Scientist: What is the starting design, and how does it sit on the target?

The target, a helix-turn-helix protein from Comamonas: MIETPFQKHSDTSRSAAEAIADVAHTFKAKVLDAIQKAGVHGMTDEECARQLLLDPNTQRPRRVKLVEEKLVVDSGQRRKTLGGRNAIVWVSAQFKGNA

The starting nanobody: QVQLVESGGGLVQPGGSLRLSCAASGSTSNINIMGWYRQAPGEQRESVASMKRNGIAAYADSVKGRFTISRDNAKNTVALQMNSLKPEDTAVYYCHAEDKRGGYYTTYWGQGTQVTVSS

Here is the predicted structure of the unmutated complex.
């Protein structure tokens, strides 16, 4: 159980702050998990967002952070988005040599 | 055009073993990666094991030490030896191949074979 300090009267405020923090940690963890499960096949941002039912503006910053943390890398492959643009296929760092 | 056909699924008790096999046919000369994914109902299809033509293998952490992938490049087959099976291994297992030709990447999937681990 996570114990966080909070003001007694602020149950609603504490719950809101904890919900925002929990959602942010949950989304980054979910994005990483989805990309890891995709293995050498990988995922584009669009595919990942669709898989997780996330808005692109929610999914992409989490993937950006995962790349900064070197947990996710560019596979060197590209796939078409629904709009016809080439998108980077992202893989978990453990699959980096598979392209 | 590549077709993948899996075999070897079935019902087994916890602690048991199964061997899955997959044969690729058609235009197979440029298949670089073959492997196995699995999917339980309501879950994302997840990588189990994969092997490059040069023999380099990768495994999901949940199966390391229990599952072994092997590949015969001349026959274009890939096999998955599954030992010490657990109920959480229950899923449809899909053969997977990636074909790389002149900058094209094509992914092929088999129809899947059911593996059920239950007492």
């Amino acid at each position: 159980m996570i114990e966080t300090p909070f003001q007694k009267h602020s149950d609603t405020s504490r719950s809101a702050a904890e919900a925002i923090a929990d959602v942010a940690h949950t989304f980054k963890a979910k994005v990483l998990d989805a990309i890891q499960k995709a293995g050498v096949h990988g995922m584009t941002d669009e595919e990942c967002a669709r898989q997780l039912l996330l808005d692109p503006n929610t999914q992409r910053p989490r993937r950006v952070k995962l790349v900064e943390e070197k947990l996710v890398v560019d596979s060197g492959q590209r796939r078409k988005t629904l709009g016809g643009r080439n998108a980077i296929v992202w893989v978990s760092a453990q699959f980096k040599g598979n392209a | 055009q590549v077709q993948l056909v899996e075999s070897g699924g079935g019902l087994v008790q916890p602690g048991g073993s199964l061997r899955l096999s997959c044969a690729a046919s058609g235009s197979t000369s440029n298949i670089n990666i073959m492997g196995w994914y699995r999917q339980a109902p309501g879950e994302q299809r997840e990588s189990v094991a994969s092997m490059k033509r040069n023999g380099i293998a990768a495994y999901a952490d949940s199966v390391k030490g229990r599952f072994t992938i092997s590949r015969d490049n001349a026959k274009n087959t890939v096999a998955l030896q599954m030992n010490s099976l657990k109920p959480e291994d229950t899923a449809v297992y899909y053969c997977h191949a990636e074909d790389k030709r002149g900058g094209y990447y094509t992914t092929y999937w088999g129809q899947g074979t059911q593996v059920t681990v239950s007492s």

Colleague: The structures and binding outcomes here all come from a prediction model, with nothing measured. Numbering runs sequentially along each chain, without an antibody scheme.

The nanobody's framework lies against the end of a target helix. Its Tyr37, Gln44 and Ser47 hydrogen-bond to the target's backbone around Ala34, Lys37, Ala38 and His41, while its Glu46 rests on that lysine. The CDRs meet the target's loops at Val40, His41, Gln77, Gly97 and Asn98.

Scientist: What does K52Y/D99L/T107D do?

Colleague: In CDR2, Lys52 hydrogen-bonds to the backbone of target Gly97 and lies against target Asn98. In CDR3, Asp99 has no lasting contact and Thr107 rests on target His41. The design comes out behind in the prediction, so we keep the start. Its placement is uncertain, leaving no contacts to explain the loss, though tyrosine may be a poor substitute for a flexible amine beside backbone.

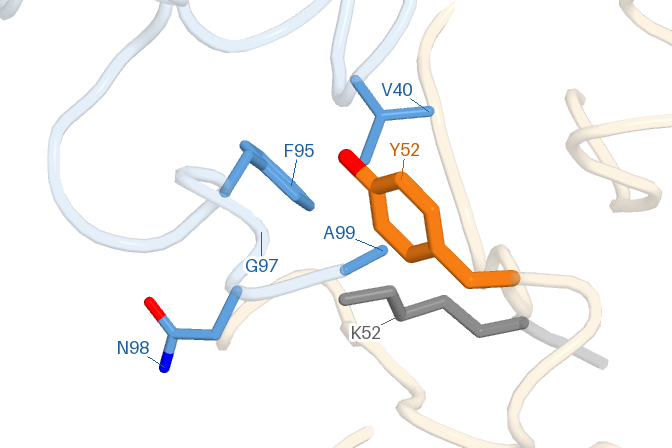
K52Y near target Val40, Phe95 and Gly97 to Ala99, with the old side chain gray, the new one orange and target residues blue. Dashes in these pictures mark polar contacts in a single prediction; some don't hold up in repeat predictions, and the text doesn't count them.

Scientist: And H96N/Y105L/T107D, all in CDR3?

Colleague: His96 grazes target Val40 and His41, Tyr105 leans on target Gln77, and Thr107 on target His41. This is a far poorer predicted binder, with no reliable pose. Aspartate at 107 appears in both setbacks, but never alone, so it is only a suspect.

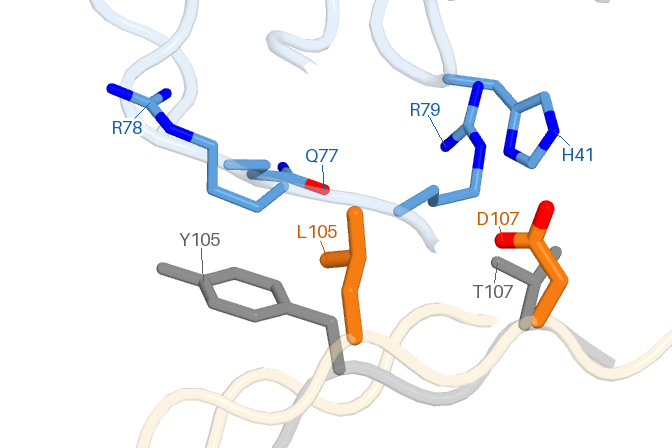
Y105L/T107D laid onto the earlier pose, with target His41, Gln77, Arg78 and Arg79.

Scientist: What about N32D/Y105N? Asn32 in CDR1 only brushes target Asn98, and Tyr105 has its contact with target Gln77.

Colleague: The pair is predicted to impair binding, and the model cannot place it with confidence. Asparagine offers much less surface than a ring, which may matter, as may the added charge at 32.

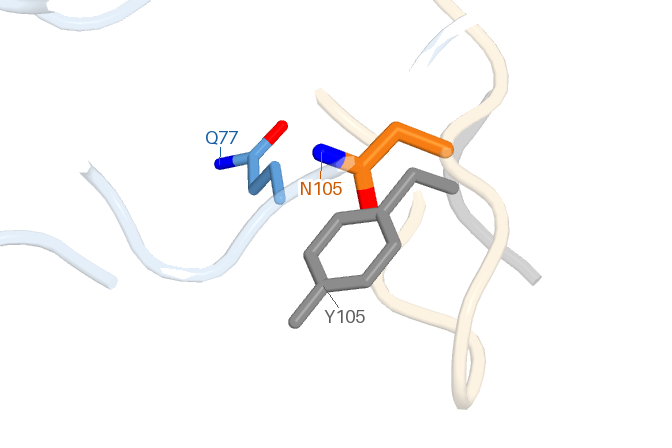
Y105N laid onto the earlier pose, beside target Gln77.

Scientist: How does I33Y/K52R/T107S fare?

Colleague: Ile33 in CDR1 sits against target Val40 and Asn98, Lys52 bonds to target Gly97, and Thr107 rests on target His41. The combination is predicted to improve binding and becomes the working design. Tyr33 stays on the valine, Arg52 only skims the asparagine, and Ser107 hydrogen-bonds to the histidine. That bond is a plausible benefit, though the three substitutions share the result.

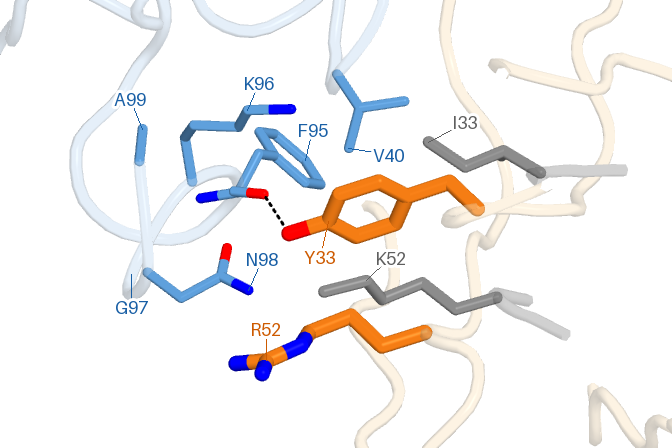
I33Y/K52R with target Val40 and Phe95 to Ala99.

Scientist: The binder's Glu98, in CDR3, hydrogen-bonds to target Gln77. What happens with E98Y?

Colleague: It comes out ahead in the prediction and is carried forward. Tyr98 keeps the hydrogen bond and also covers target Val40, while the binder's Asn32 gains a bond to the backbone of target Asn98. A ring probably suits the valine's nonpolar surface better than a carboxylate does.

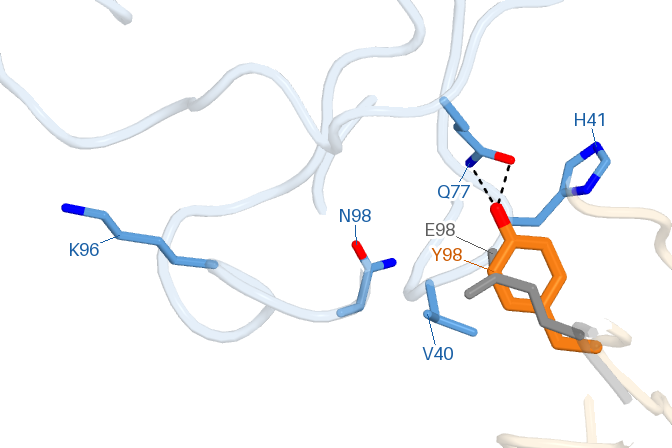
E98Y with target Val40, His41, Gln77, Lys96 and Asn98.

Scientist: Tyr33 now lies against target Val40 and Asn98. Does Y33F change anything?

Colleague: Predicted binding is about the same, so Tyr33 stays. Phenylalanine keeps both contacts and also reaches target Phe95. The hydroxyl seems dispensable, and the extra contact brings no evident gain.

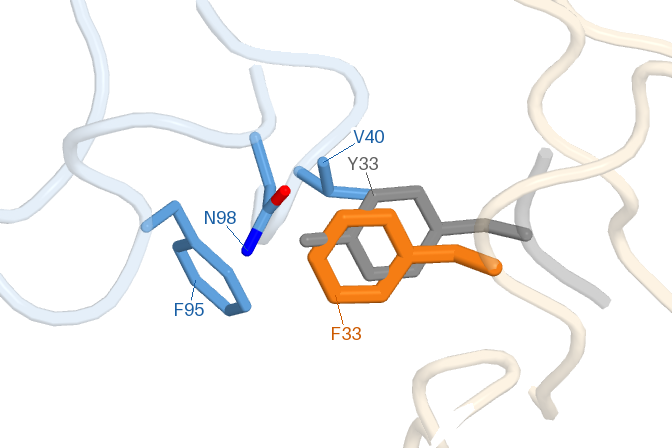
Y33F with target Val40, Phe95 and Asn98.

Scientist: What about Y33I/R52W/Y98E?

Colleague: Tyr33 has those same contacts, Arg52 grazes target Gly97, and Tyr98 covers target Val40 while bonding to target Gln77. The design falls far behind in the prediction. Ile33 holds the valine, and Trp52 spreads over target Val40, Phe95 and Gly97, with binder Ile56 meeting target Asn98. But Glu98 scarcely reaches its neighbours, and Asn32 loses its backbone bond. Undoing E98Y probably accounts for some of the loss.

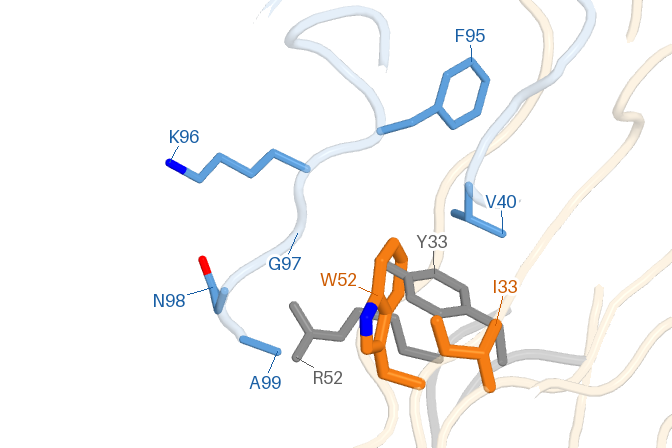
Y33I/R52W with target Val40 and Phe95 to Ala99.

Scientist: How does Y33R/S50K/Y105R compare?

Colleague: Tyr33 rests on target Val40 and Asn98, and Ser50 in CDR2 brushes target Phe95. Tyr105 lies against target Gln77 and Ala99, bonding to the alanine's backbone. The set is predicted to impair binding severely, and no dependable pose emerges. Three new positive charges beside uncharged, partly nonpolar residues may be costly to bury.

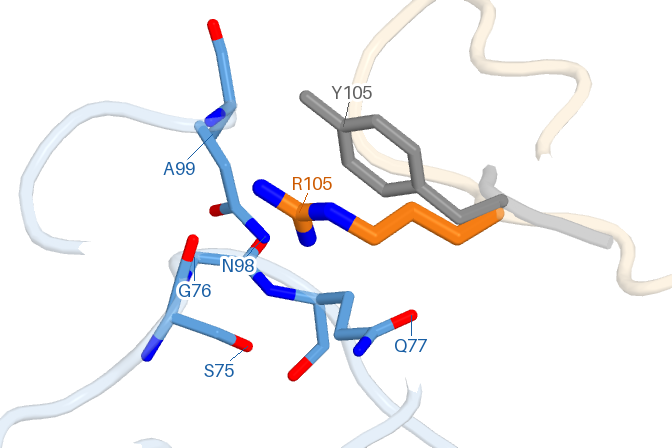
Y105R laid onto the earlier pose, with target Ser75 to Gln77, Asn98 and Ala99.

Scientist: And S50L/R52L/Y105F? Ser50 and Arg52 lightly touch target Phe95 and Gly97 respectively, and Tyr105 has that bond to target Ala99.

Colleague: That gives a much poorer predicted binder, again without a settled placement. Each substitution removes a hydrogen-bonding group, which could matter beside exposed loop backbone, but their effects cannot be separated.

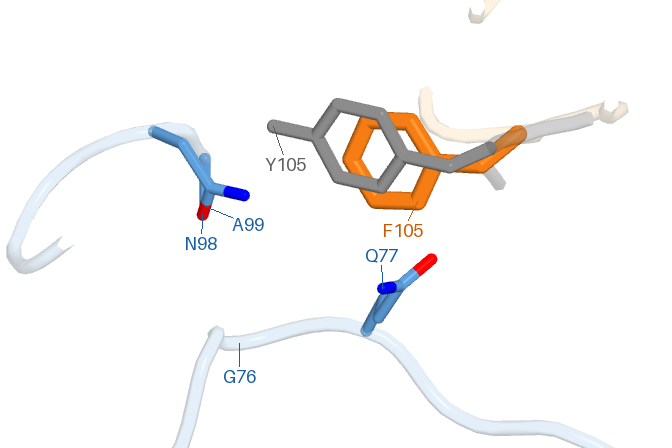
Y105F laid onto the earlier pose, with target Gly76, Gln77, Asn98 and Ala99.

Scientist: What comes of A58Y/Y98F?

Colleague: Ala58 in CDR2 hardly reaches target Gln94 and Phe95, while Tyr98 contacts target Val40 and bonds to target Gln77. The pair is a better predicted binder and becomes the working design. Tyr58 lies against the glutamine and phenylalanine, and Phe98 keeps both its neighbours without the hydrogen bond. Filling the space at 58 is the likelier benefit, although it is not tested alone.

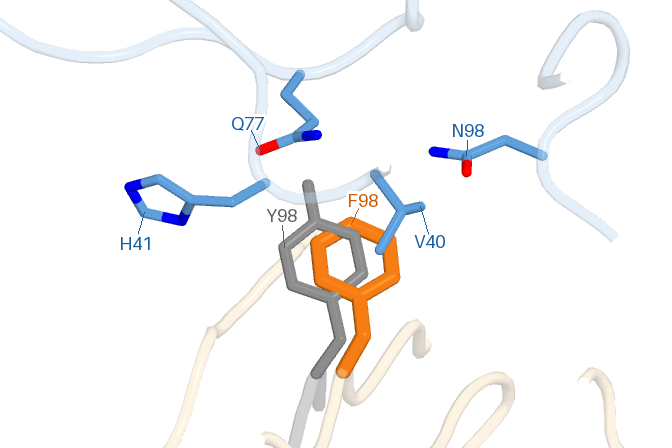
Y98F with target Val40, His41, Gln77 and Asn98.

Scientist: What does R52L/Y58A/Y105W do from there?

Colleague: Arg52 now bonds to the backbone of target Ala99, Tyr58 covers target Gln94 and Phe95, and Tyr105 rests on target Gly76 and Gln77. The design comes out well behind in the prediction, with no trustworthy pose. Leucine cannot make the arginine's bond, alanine presumably reopens the gap, and tryptophan may be too bulky. Any of these could contribute.

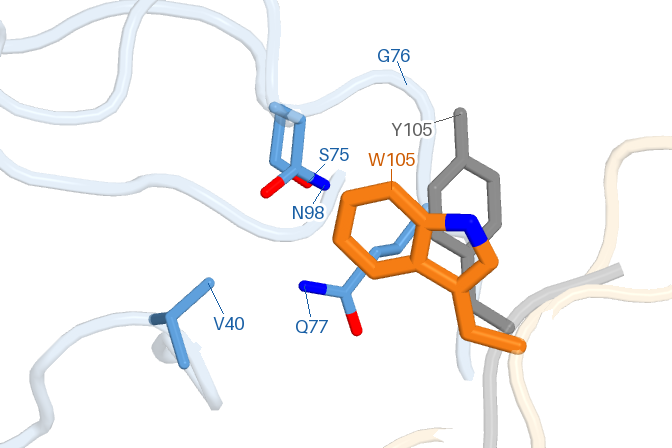
Y105W laid onto the earlier pose, with target Val40, Ser75 to Gln77 and Asn98.

Scientist: And R52K alone, given the arginine's bond to target Ala99?

Colleague: It comes out roughly level in the prediction, and the working design keeps arginine. Lysine gives up the bond and lies against target Asn98. Either long, basic side chain seems to serve.

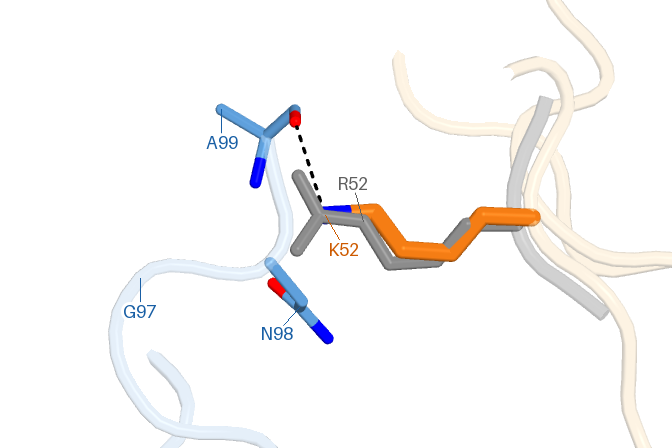
R52K with target Gly97, Asn98 and Ala99.

Scientist: What about R52K/R53K/F98L?

Colleague: Arg52 has that same bond, neighbouring Arg53 has no stable target contact, and Phe98 touches target Val40 and Gln77. Together they are predicted to improve binding, and all three are carried forward. Lys52 rests on target Asn98, Lys53 stays clear, and Leu98 keeps only the glutamine. These contacts do not explain the gain. Since R52K alone is neutral, it probably involves the other two.

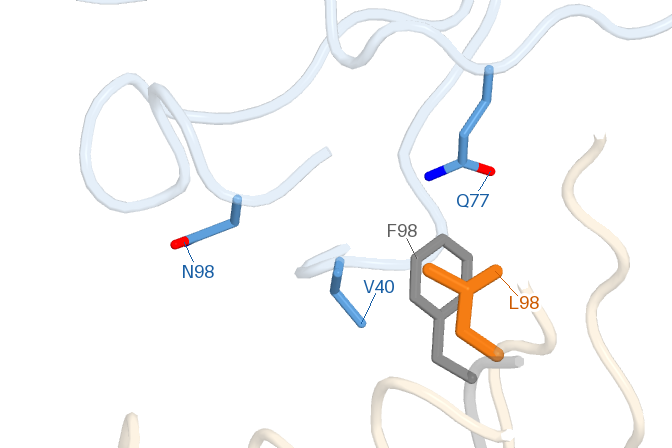
F98L with target Val40, Gln77 and Asn98.

Scientist: How does Y33H/H96S/L98W fare?

Colleague: Tyr33 sits on target Val40 and Asn98, His96 skims target Val40 and His41, and Leu98 meets target Gln77. The result is a far poorer predicted binder. His33 keeps both contacts and adds a bond to the asparagine's backbone, Trp98 reaches target Val40, Gln77 and Ala99, and Ser96 loses touch. The new contacts evidently do not compensate for something, perhaps a hollow at 96 or crowding at 98.

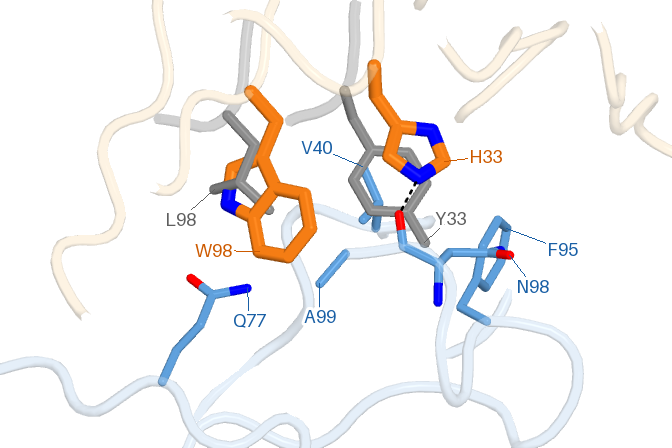
Y33H/L98W with target Val40, Gln77, Phe95, Asn98 and Ala99.

Scientist: What if Y33I alone replaces the ring over target Val40 and Asn98?

Colleague: Predicted binding hardly moves, and Tyr33 remains. Isoleucine makes the same contacts, so nonpolar bulk appears sufficient. With lysine and arginine also comparable at 52, this points indirectly to T107S in the earlier gain, though the surrounding residues have since changed.

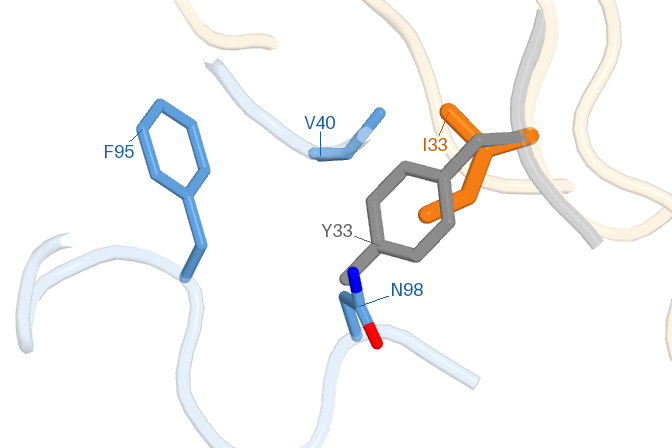
Y33I with target Val40, Phe95 and Asn98.

Scientist: His96 only grazes target Val40 and His41. What does H96F do?

Colleague: It is about even in the prediction, so histidine stays. Phenylalanine sits more fully against both residues, but closer packing here seems to add little.

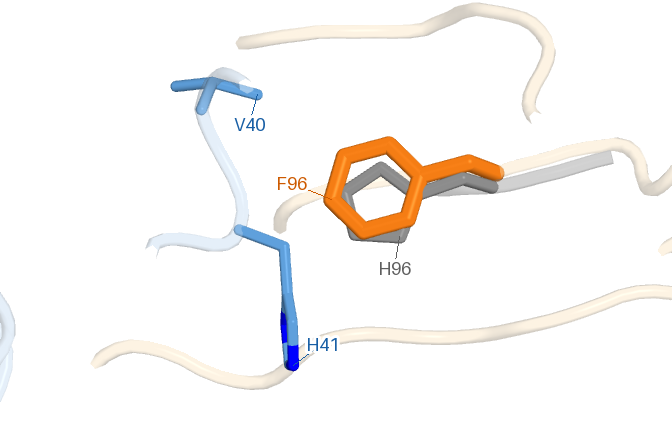
H96F with target Val40 and His41.

Scientist: And Y58L/S107K?

Colleague: Tyr58 covers target Gln94 and Phe95 and now hydrogen-bonds to target Asn98, while Ser107 bonds to target His41. The pair is predicted to impair binding greatly, and its position on the target is unresolved. Leucine lacks the ring and hydroxyl, and lysine may be too long for the serine's place.

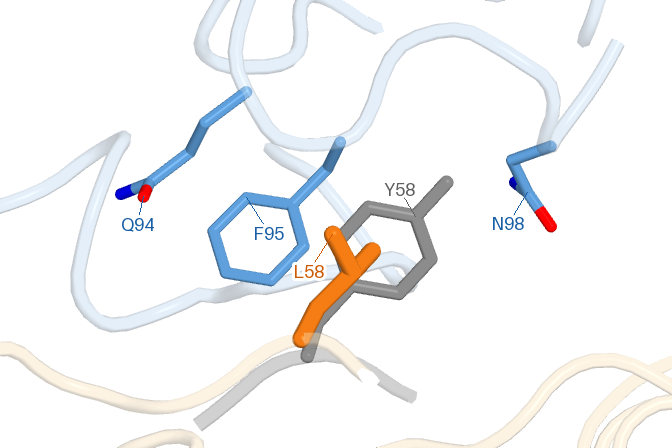
Y58L with target Gln94, Phe95 and Asn98.

Scientist: What about Y33L/K52R/H96K? Tyr33 touches target Val40 and Asn98, Lys52 shares that asparagine, and His96 brushes target Val40 and His41.

Colleague: It lands far behind in the prediction, without a credible pose. Since 33 accepts several hydrophobic residues and 52 accepts arginine, suspicion falls on a charged Lys96 beside the valine, though nothing isolates it.

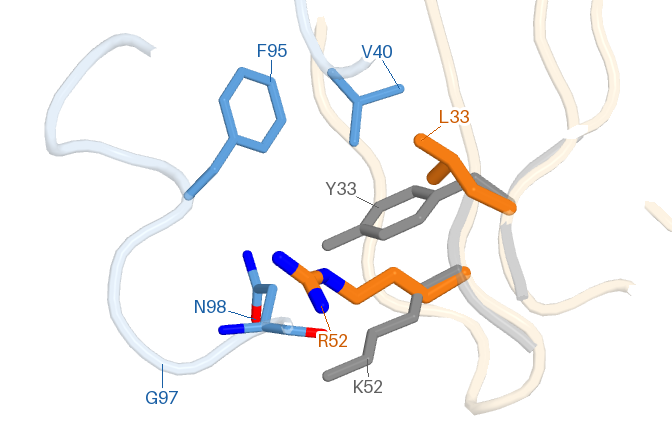
Y33L/K52R laid onto the earlier pose, with target Val40, Phe95, Gly97 and Asn98.

Scientist: How does Y33F/L98A/G103R compare?

Colleague: Tyr33 rests on target Val40 and Asn98, Leu98 on target Gln77, and Gly103 in CDR3 just reaches target Gly76. This is a poorer predicted binder and is set aside. Phe33 keeps its contacts, but Ala98 has none that persist, Arg103 comes close to target Arg78, and Tyr105 loses target Gly76. Lost packing and repulsion between the arginines are both plausible causes.

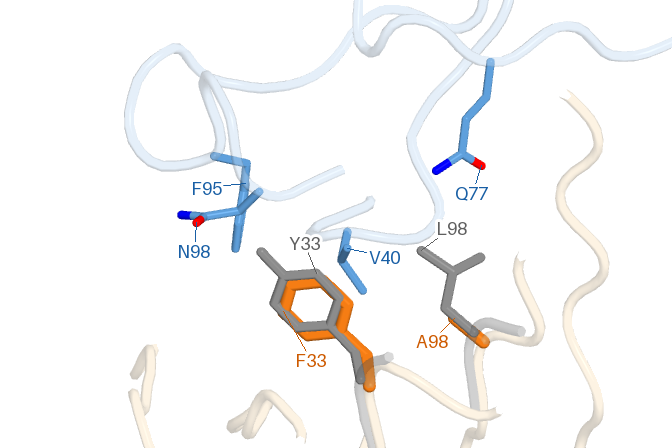
Y33F/L98A with target Val40, Gln77, Phe95 and Asn98.

Scientist: Which design is best overall?

Colleague: The working design reached with R52K/R53K/F98L. It differs from the start by I33Y/R53K/A58Y/E98L/T107S and is a far better predicted binder, with a confidently modelled interface.

Its sequence: QVQLVESGGGLVQPGGSLRLSCAASGSTSNINYMGWYRQAPGEQRESVASMKKNGIAYYADSVKGRFTISRDNAKNTVALQMNSLKPEDTAVYYCHALDKRGGYYTSYWGQGTQVTVSS

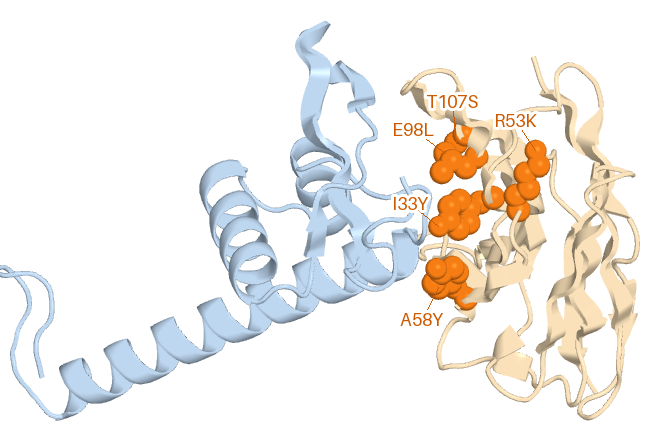
The whole final complex, with the target pale blue, the binder pale orange and side chains that differ from the start as orange spheres.

Scientist: So what does this target want from a binder?

Colleague: The predicted interface rests on framework Tyr37, Gln44, Glu46 and Ser47 along the target's helix end, with Trp109 against target His41 and CDR3's Lys100 bonding to target Ala99. None of these is varied, so their preferences are untested.

Around them, the predictions favor tyrosine, phenylalanine or isoleucine at 33 over target Val40, lysine or arginine at 52 by the target's tail, and tyrosine at 58 against target Gln94 and Phe95. In CDR3 they favor leucine or a single aromatic ring at 98 beside target Gln77, histidine or phenylalanine at 96, and a small hydroxyl at 107 for target His41. Tyr105 is worth keeping, since every design replacing it loses its pose, although always with other substitutions present.

They disfavor glutamate at 98 and, on evidence from combined substitutions only, new charges at 33, 50, 96 or 107, hydrophobic replacements at 52, alanine at 58 or 98, and a positive charge near target Arg78. Extra contacts alone do not ensure better predicted binding.